User: This site poses a mixed chemical problem. Greasy side chains such as L6, F51, L54, L69 and F94 want to be buried, yet polar and charged ones such as S80, R82, H89 and N93 sit close by and need partners of their own. Here are the two chains.

Target, a helix-turn-helix transcriptional regulator from Treponema: MNLNELKDIYTSNLKTLRSQKGLSQNQVSEKANITEKIYIDIETGRKWGSFETLINISNALEIEPYELLLPQDQNVNYDSKRTKQLIKHLRSNFCAVVDTMEMFLEDK
Starting binder, a minibinder of 68 residues: MTPEERVRASIAAIRQMNADELNSAEKIVGTHEFLAQLIPDPKASREARAALRRIRRAIEERRRELAQ

Here is the predicted structure of the unmutated complex.
């Protein structure tokens, strides 16, 4: 997997998840505390956001950050017990890392 | 569960996966590797990436086993 493939997944997920939540690009940018221009650049793949911006966007969409990078149109077998176990453990490790860094992610 | 216990559990699950499950696991691990690279705190980033490297190694070992 290369960075172009990840960027395609990320931008596709942004568009899909935003649409599913019924949010405009402006509404997501306001919730994520970034300009609409910055959000549009990220959603179209012209820019990579910072880690903080990725977290803020995931919060604006009311999803976990890793969901932005999971293929939605892929042949990931979410029904497999072993796949579910892996997802659960990876999510828990990521959340533990983020919680350790809560001072970086707290709103001021 | 501790972070070490979760890494070990991930590896244990991978060691029993078939080829289809491994393809899914590789994609899921790749998303987390990308997130870990973005972590601003260097120590946290290194720890997360080290854990994921162990998990990816398990995927590679299992894939080799299934190829035999």
């Amino acid at each position: 997997m290369n960075l172009n493939e990840l960027k395609d997944i990320y931008t596709s997920n942004l568009k899909t998840l935003r649409s599913q939540k019924g949010l405009s690009q402006n509404q997501v940018s306001e919730k994520a505390n970034i300009t609409e221009k910055i959000y549009i650049d990220i959603e179209t793949g012209r820019k990579w956001g910072s880690f903080e911006t990725l977290i803020n966007i995931s919060n604006a969409l009311e999803i976990e950050p890793y969901e932005l990078l999971l293929p939605q149109d892929q042949n990931v077998n979410y029904d497999s017990k072993r796949t579910k176990q892996l997802i659960k453990h990876l999510r828990s490790n990521f959340c533990a890392v983020v919680d350790t860094m809560e001072m970086f992610l707290e709103d001021k | 569960m501790t972070p070490e216990e979760r890494v070990r559990a991930s590896i244990a699950a991978i060691r029993q996966m078939n080829a289809d499950e491994l393809n899914s696991a590789e994609k899921i691990v790749g998303t987390h590797e990308f997130l870990a690279q973005l972590i601003p705190d260097p120590k946290a980033s290194r720890e997360a990436r080290a854990a994921l490297r162990r998990i990816r190694r398990a995927i590679e070992e299992r894939r080799r086993e299934l190829a035999q």

What should I know before we change anything?

Advisor: Every structure and every binding effect discussed here is computed by a model, not measured at the bench. The starting binder is our first reference. Its helix 2 lies over the greasy patch, while helix 1 runs past H89 and N93. A candidate replaces the reference only if it is predicted to be better.

User: Start in the middle of the binder's helix 2, with I28→A. How does that candidate fare?

Advisor: It is expected to hurt binding, so I28 stays. In the reference, I28 rests against the target's L70 and I87. The model finds no dependable placement for A28, so there are no new contacts to compare. A likely reason is size: alanine is too small to fill the space isoleucine occupies.

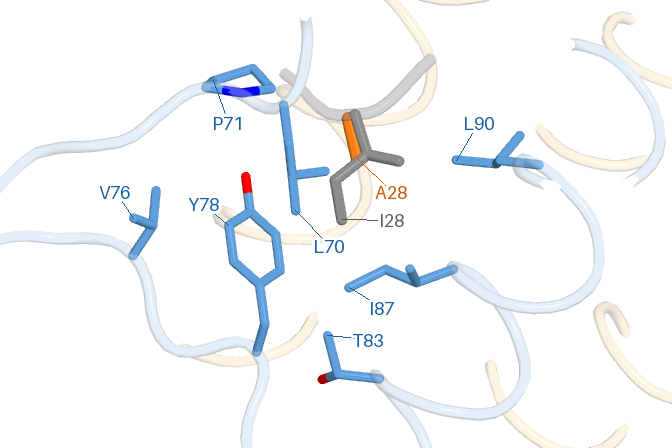
Binder swap I28→A, with the old side chain in gray, the new one in orange and target residues including L70, V76 and I87 in blue. Throughout, dashed lines are the polar contacts of just the one model drawn; a bond that most other predictions lack is treated as absent in the text.

User: And the opposite change in size at that position, I28→Y?

Advisor: I28→Y is a poorer predicted binder, and the reference stands. The same contacts with the target's L70 and I87 are at stake, and again the model can't settle the new side chain reliably. Tyrosine is much bulkier than isoleucine and carries a polar hydroxyl, so it probably fits badly between these greasy neighbors.

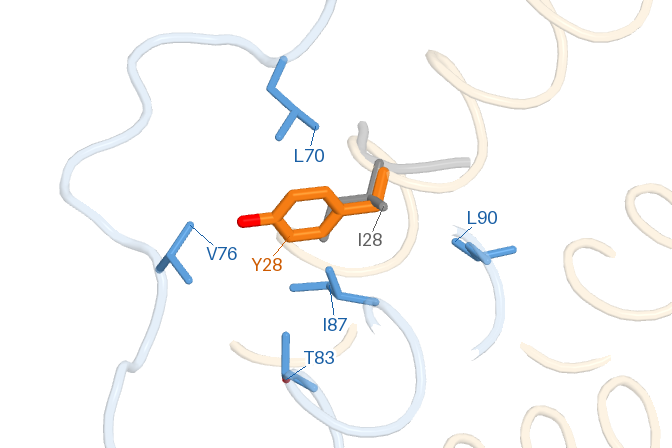
Binder swap I28→Y near the target's L70, V76, T83, I87 and L90.

User: Further along helix 2, what about L35→M?

Advisor: This swap is predicted to leave binding about where it was, so L35 is kept. L35 touches the target's L54, Y66, L69 and F94; M35 holds only L69 and F94. Elsewhere, the binder's T31 gains L6 and a hydrogen bond to the backbone of L69, and I39 reaches V97. Since both side chains are greasy and similar in size, a near-even result is plausible.

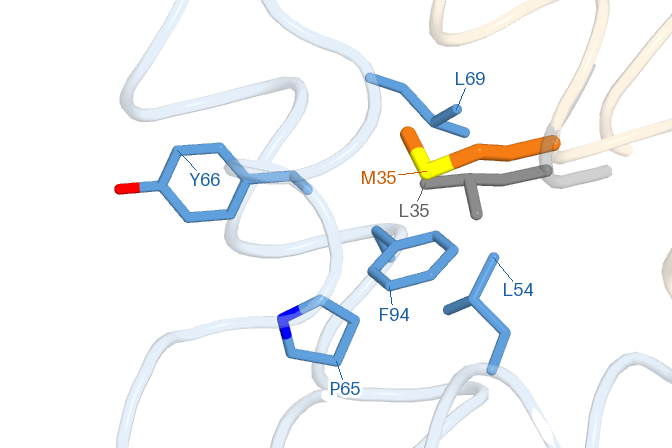
Binder swap L35→M beside the target's L54, P65, Y66, L69 and F94.

User: Near the start of helix 2, E21→D keeps the negative charge but shortens the side chain. What happens?

Advisor: The candidate is predicted to weaken binding, and E21 remains. E21 forms a hydrogen bond to the target's S80 and a salt bridge with R82. With D21 the model gives no trustworthy arrangement. Charge is unchanged, so the shorter reach of aspartate is the likelier problem.

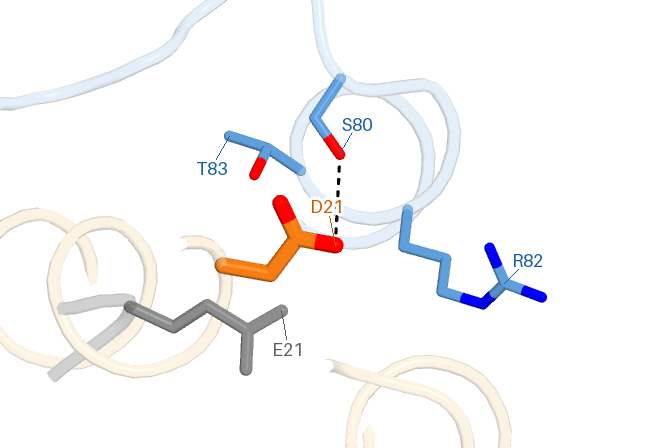
Binder swap E21→D facing the target's S80, R82 and T83.

User: Now two swaps together on helix 2: D20→E and F34→Y.

Advisor: Together they make a poorer predicted binder, and neither is carried forward. D20 only grazes the target's N75 and N77, whereas F34 sits among L3, L6, W48 and L69. Neither replacement is placed with confidence. The added hydroxyl of Y34 may be unwelcome in such greasy company, but the pair can't be separated.

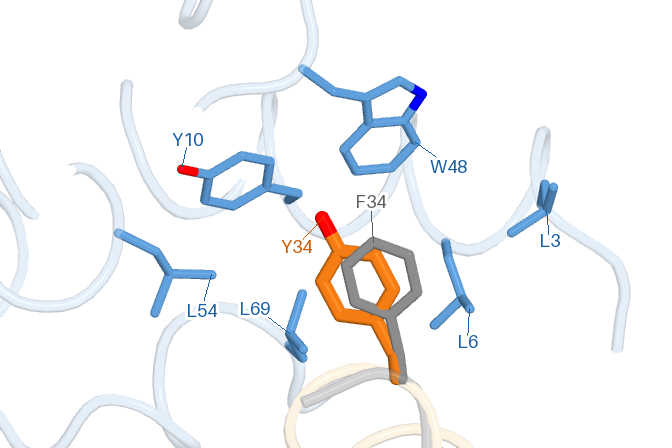
Binder swap F34→Y, laid onto the earlier design's pose, near the target's L3, L6, W48 and L69.

User: Toward the end of helix 2, how does L38→P do?

Advisor: L38→P is expected to hurt binding, so the reference keeps L38. That leucine lies against the target's F51. The model loses a reliable pose once proline is there. Proline fits poorly within a helix, which probably disturbs this stretch as well as costing the leucine side chain.

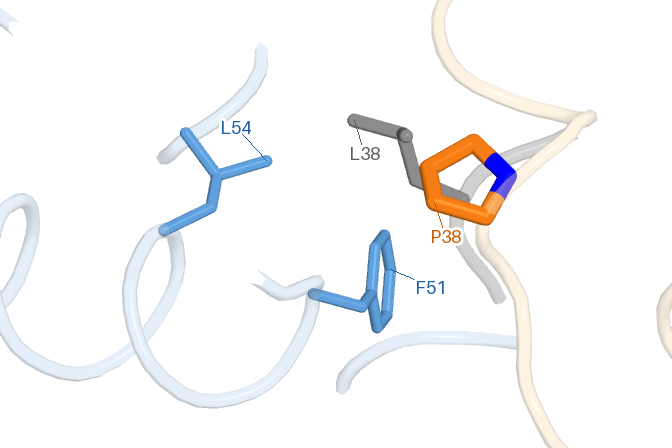
Binder swap L38→P next to the target's F51 and L54.

User: Next, a pair that adds two acids: H32→D on helix 2 and I39→E in the loop after it.

Advisor: The pair is predicted to diminish binding, and both original residues stay. H32 touches the target's Y66 and L90, and I39 touches F51 and M101. Neither acid lands in a position the model trusts. Negative charges beside mostly greasy residues are a likely cost, though the two swaps can't be judged apart.

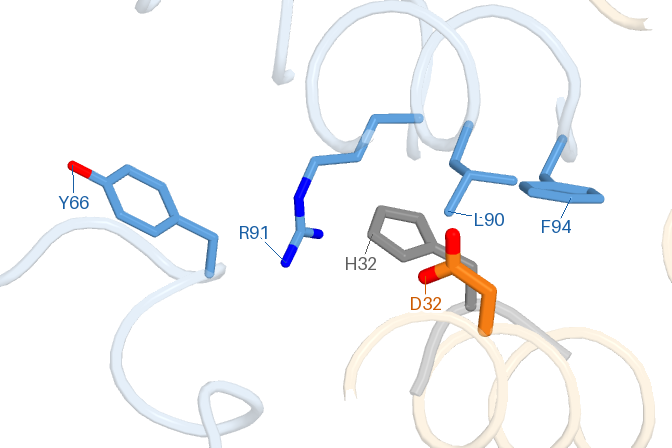
Binder swap H32→D near the target's Y66, L90, R91 and F94.

User: Four swaps at once: I14→A on helix 1, with E21→Q, G30→S and L35→M on helix 2.

Advisor: This candidate is predicted to weaken binding severely, and none of the four is kept. In the reference, I14 brushes the target's L86, E21 pairs with S80 and R82, G30 has no lasting contact, and L35 covers L54, Y66, L69 and F94. None of the replacements is confidently placed. L35→M alone is roughly neutral, so the loss may lie with the others; E21→Q, for one, removes the charge that faces R82.

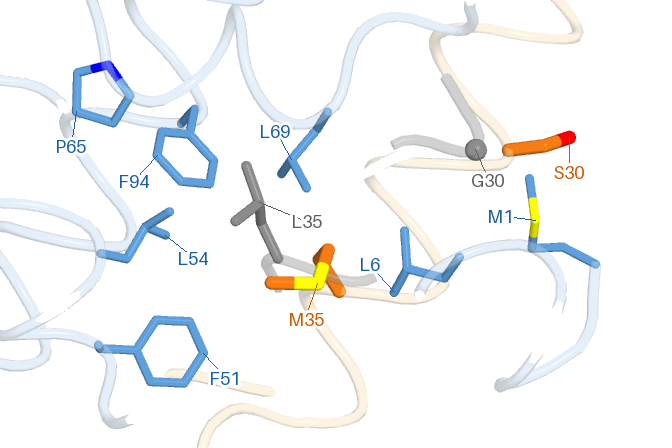
Binder swaps L35→M and G30→S near the target's L6, F51, L54, L69 and F94.

User: On helix 1, consider A9→E.

Advisor: A9→E is a better predicted binder and becomes the reference. A9 merely rests on the target's H89, while E9 makes a hydrogen bond to it. The binder's A13 also meets R82, K27 bonds to the backbone of N75 and I39 touches V97, although M17 loses L86 and E21 loses some packing on R82. Glutamate offers H89 a polar partner that alanine cannot.

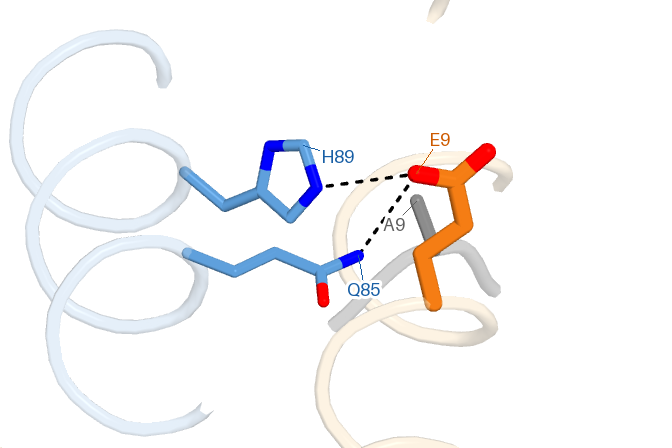
Binder swap A9→E beside the target's Q85 and H89.

User: With E9 in place, try R6→K and V7→A on helix 1 plus I28→A and F34→I on helix 2.

Advisor: The group is expected to hurt binding, so the reference holds. K6 keeps the target's H89 and S92 but gives up N93, and its hydrogen bond moves from N93 to S92. A7 brushes H89 where V7 brushed N93. A28 trades V76 and I87 for Y78, and I34 keeps L6 but loses W48 and L69. E9 also loses its bond to H89. Smaller side chains probably cover less greasy surface, but no single swap can be blamed.

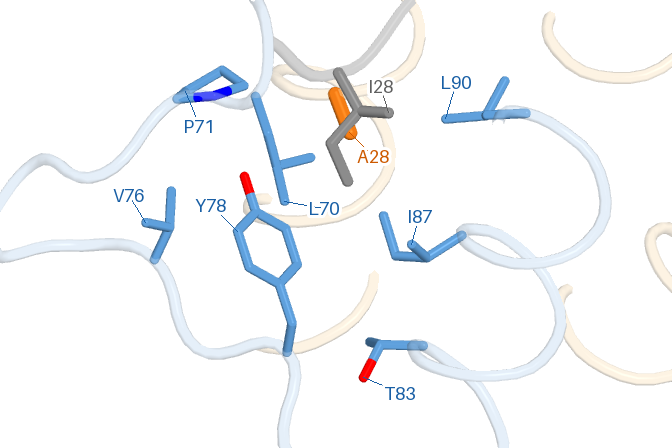
Binder swap I28→A, now within a group of four, near the target's L70, V76, Y78 and I87.

User: At the end of helix 1, what does Q16→R do?

Advisor: It is predicted to diminish binding heavily, and Q16 stays. Q16 has only a light touch on the target's R82, and R16 finds no dependable place. Arginine would put a second positive charge near R82, so repulsion is a reasonable explanation.

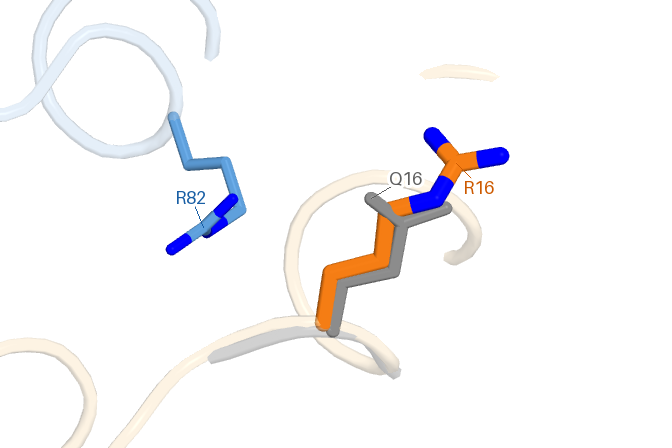
Binder swap Q16→R, laid onto the earlier design's pose, by the target's R82.

User: Back to position 32, this time with an aromatic ring: H32→F.

Advisor: This swap is predicted to strengthen binding, and F32 joins E9 in the reference. H32 currently meets only L90 of the target. F32 spreads over Y66, L90, R91 and F94, at the price of K27's hydrogen bond to the backbone of N75. A greasy aromatic ring suits this largely greasy, aromatic surface better than the more polar histidine.

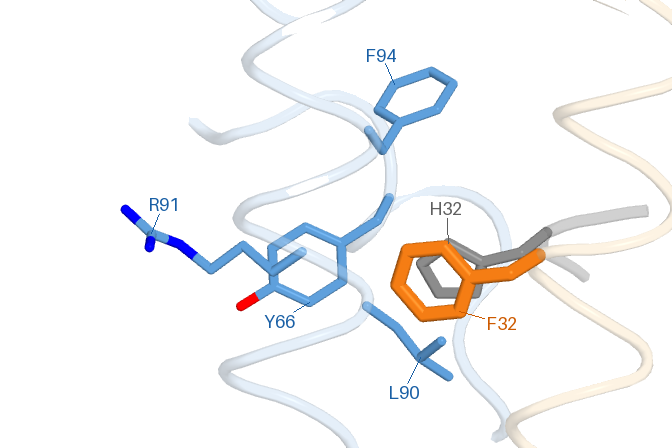
Binder swap H32→F among the target's Y66, L90, R91 and F94.

User: What about I28→L together with I39→K?

Advisor: Together they are a far poorer predicted binder, so both isoleucines remain. L28 actually adds the target's L70 and Y78 while keeping I87. K39, however, has only fleeting contacts around V97, where I39 was firmly against F51, V97 and M101. R6 also loses N93, and L35 loses Y66. Lysine's charge is probably out of place in that greasy corner, but the leucine's share isn't known.

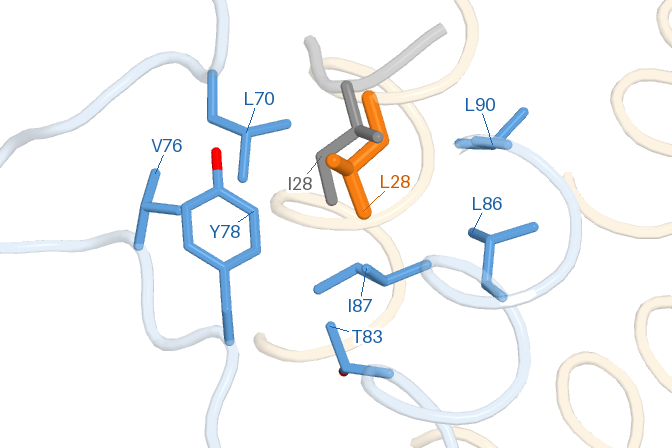
Binder swap I28→L near the target's L70, Y78, L86 and I87.

User: Now R6→E on helix 1 with I55→V on helix 3.

Advisor: The pair is predicted to boost binding, and both swaps enter the reference. R6 has a hydrogen bond to the target's N93; E6 has one to H89 instead and still touches S92 and N93. V55 settles on L90, which I55 only grazed. I14 and M17 gain L86, while E9 gives up its bond to H89 and I39 loses V97. An acid may suit H89, which can carry positive charge, but the gain belongs to the pair.

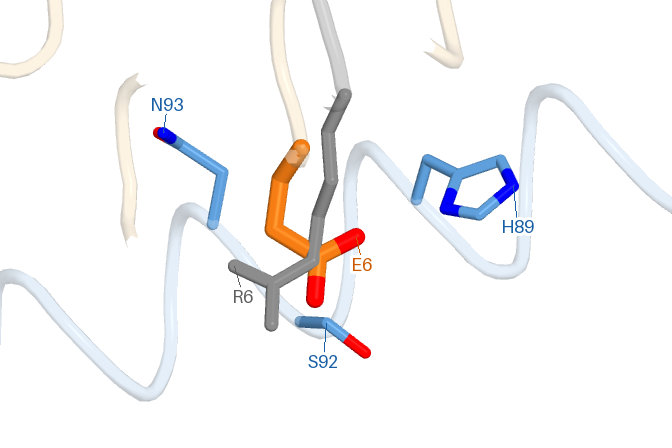
Binder swap R6→E near the target's H89, S92 and N93.

User: Also on helix 1, how about S10→F?

Advisor: S10→F is predicted to weaken binding drastically, and S10 is retained. The serine lightly touches the target's L86, H89 and L90. The model has no confident position for F10, despite the greasy neighbors. The ring is probably too large for a spot that a small serine occupies.

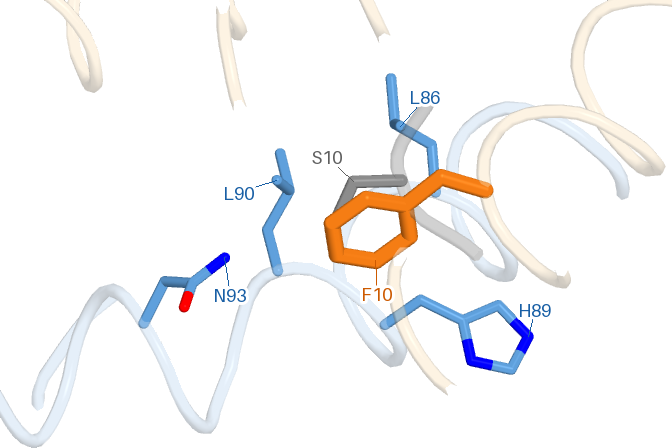
Binder swap S10→F near the target's L86, H89, L90 and N93.

User: Another four: M1→N at the start of the chain, then S24→A, F34→L and Q37→I on helix 2.

Advisor: This candidate is expected to help, and all four swaps are carried forward. That isn't obvious from the contacts. A24 gives up the target's V76 and a hydrogen bond to the backbone of N77, gaining Y78. L34 keeps L6 but leaves L3, W48 and L69. N1 still grazes H89, and I37 has no steady contact, like Q37 before it. M17 and E21 gain T83 and K27 gains P71, but K27 loses a salt bridge with D73 and V55 loses L90. The contacts don't explain the gain, and no one swap earns the credit.

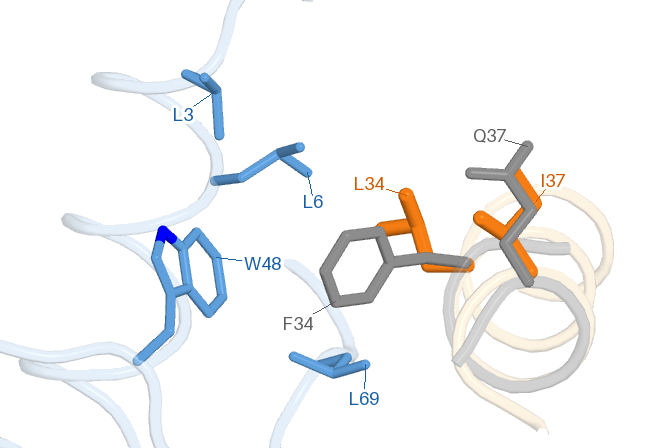
Binder swaps F34→L and Q37→I near the target's L3, L6, W48 and L69.

User: From that reference, take E6→K on helix 1 and L38→Y on helix 2.

Advisor: The two are predicted to diminish binding greatly, so E6 and L38 stay. K6 touches only the target's S92, losing the hydrogen bond to H89 and the contact with N93. Y38 holds F51 and even adds L54, but I14 comes away from L86. Swapping an acid for a base near H89 is a plausible cause, though the tyrosine may contribute.

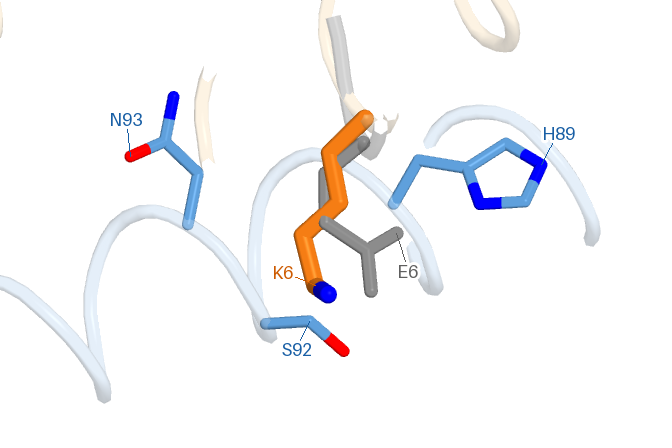
Binder swap E6→K near the target's H89, S92 and N93.

User: And E21→K with L34→E, both on helix 2?

Advisor: This is a much poorer predicted binder, and the reference is unchanged. E21 bonds to the target's S80 and forms a salt bridge with R82, while L34 lies on L6. Neither new residue is placed dependably. K21 would set positive against positive at R82, and E34 would bring charge to a greasy contact; either or both could account for the loss.

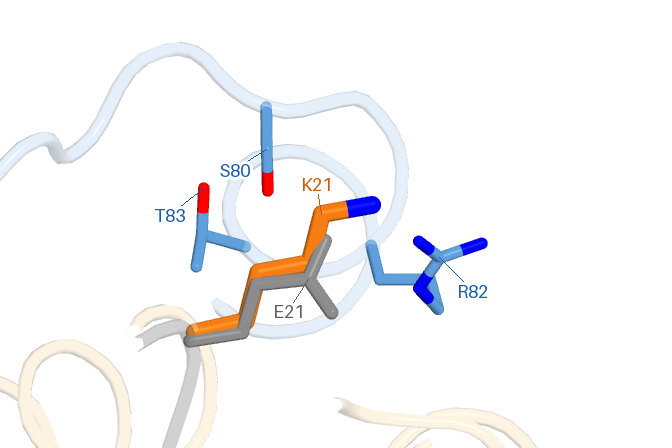
Binder swap E21→K, laid onto the earlier design's pose, facing the target's S80, R82 and T83.

User: Which design comes out on top, and what does it carry?

Advisor: The best is the current reference, with M1→N, R6→E, A9→E, S24→A, H32→F, F34→L, Q37→I and I55→V. It is a far better predicted binder than the starting design.

Final binder: NTPEEEVRESIAAIRQMNADELNAAEKIVGTFELLAILIPDPKASREARAALRRVRRAIEERRRELAQ

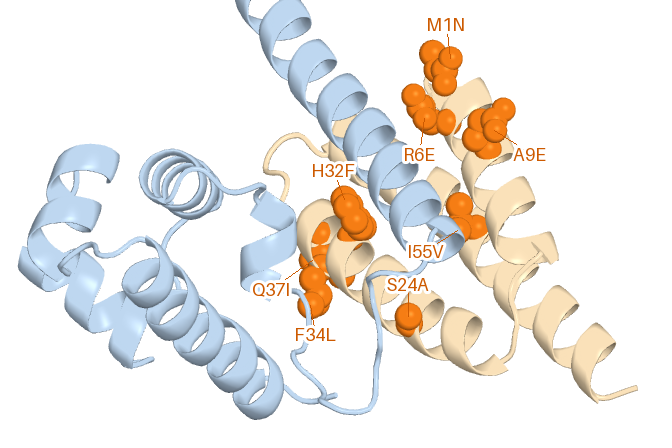
The whole final complex, with the target in pale blue, the binder in pale orange and the side chains that differ from the start as orange spheres.

User: So what does this target want from a binder?

Advisor: The predictions favor a greasy helix 2 with an acid at its start, and acids on helix 1 facing H89.

On helix 2, E21 serves S80 and R82. Glutamate is the choice to keep: shortening it to aspartate alone is unfavorable, and glutamine and lysine appear only in losing groups. Position 28 wants a mid-sized greasy residue. Isoleucine beats both alanine and tyrosine there, while leucine is untested on its own. Position 32 favors phenylalanine, which spreads over Y66, L90 and F94. Position 35 accepts leucine or methionine about equally. L38 covers F51 and shouldn't become proline; tyrosine there remains unresolved. Position 34 appears to want a greasy side chain, but leucine's gain and isoleucine's loss both come in groups, so the best shape is open. I39, in the loop, is best left greasy, since both charged versions sit in losing pairs.

On helix 1, E9 is a gain by itself beside H89. E6 looks favorable too, though its gain is shared with V55, and lysine at position 6 appears only in losing combinations. Position 10 should stay small, and position 16 should not be arginine, so close to R82.

The main things to avoid are positive charge near R82, charge within the greasy patch, and bulk where there is no room. The parts played by N1, A24, I37 and V55 remain unsettled, because none is tested alone.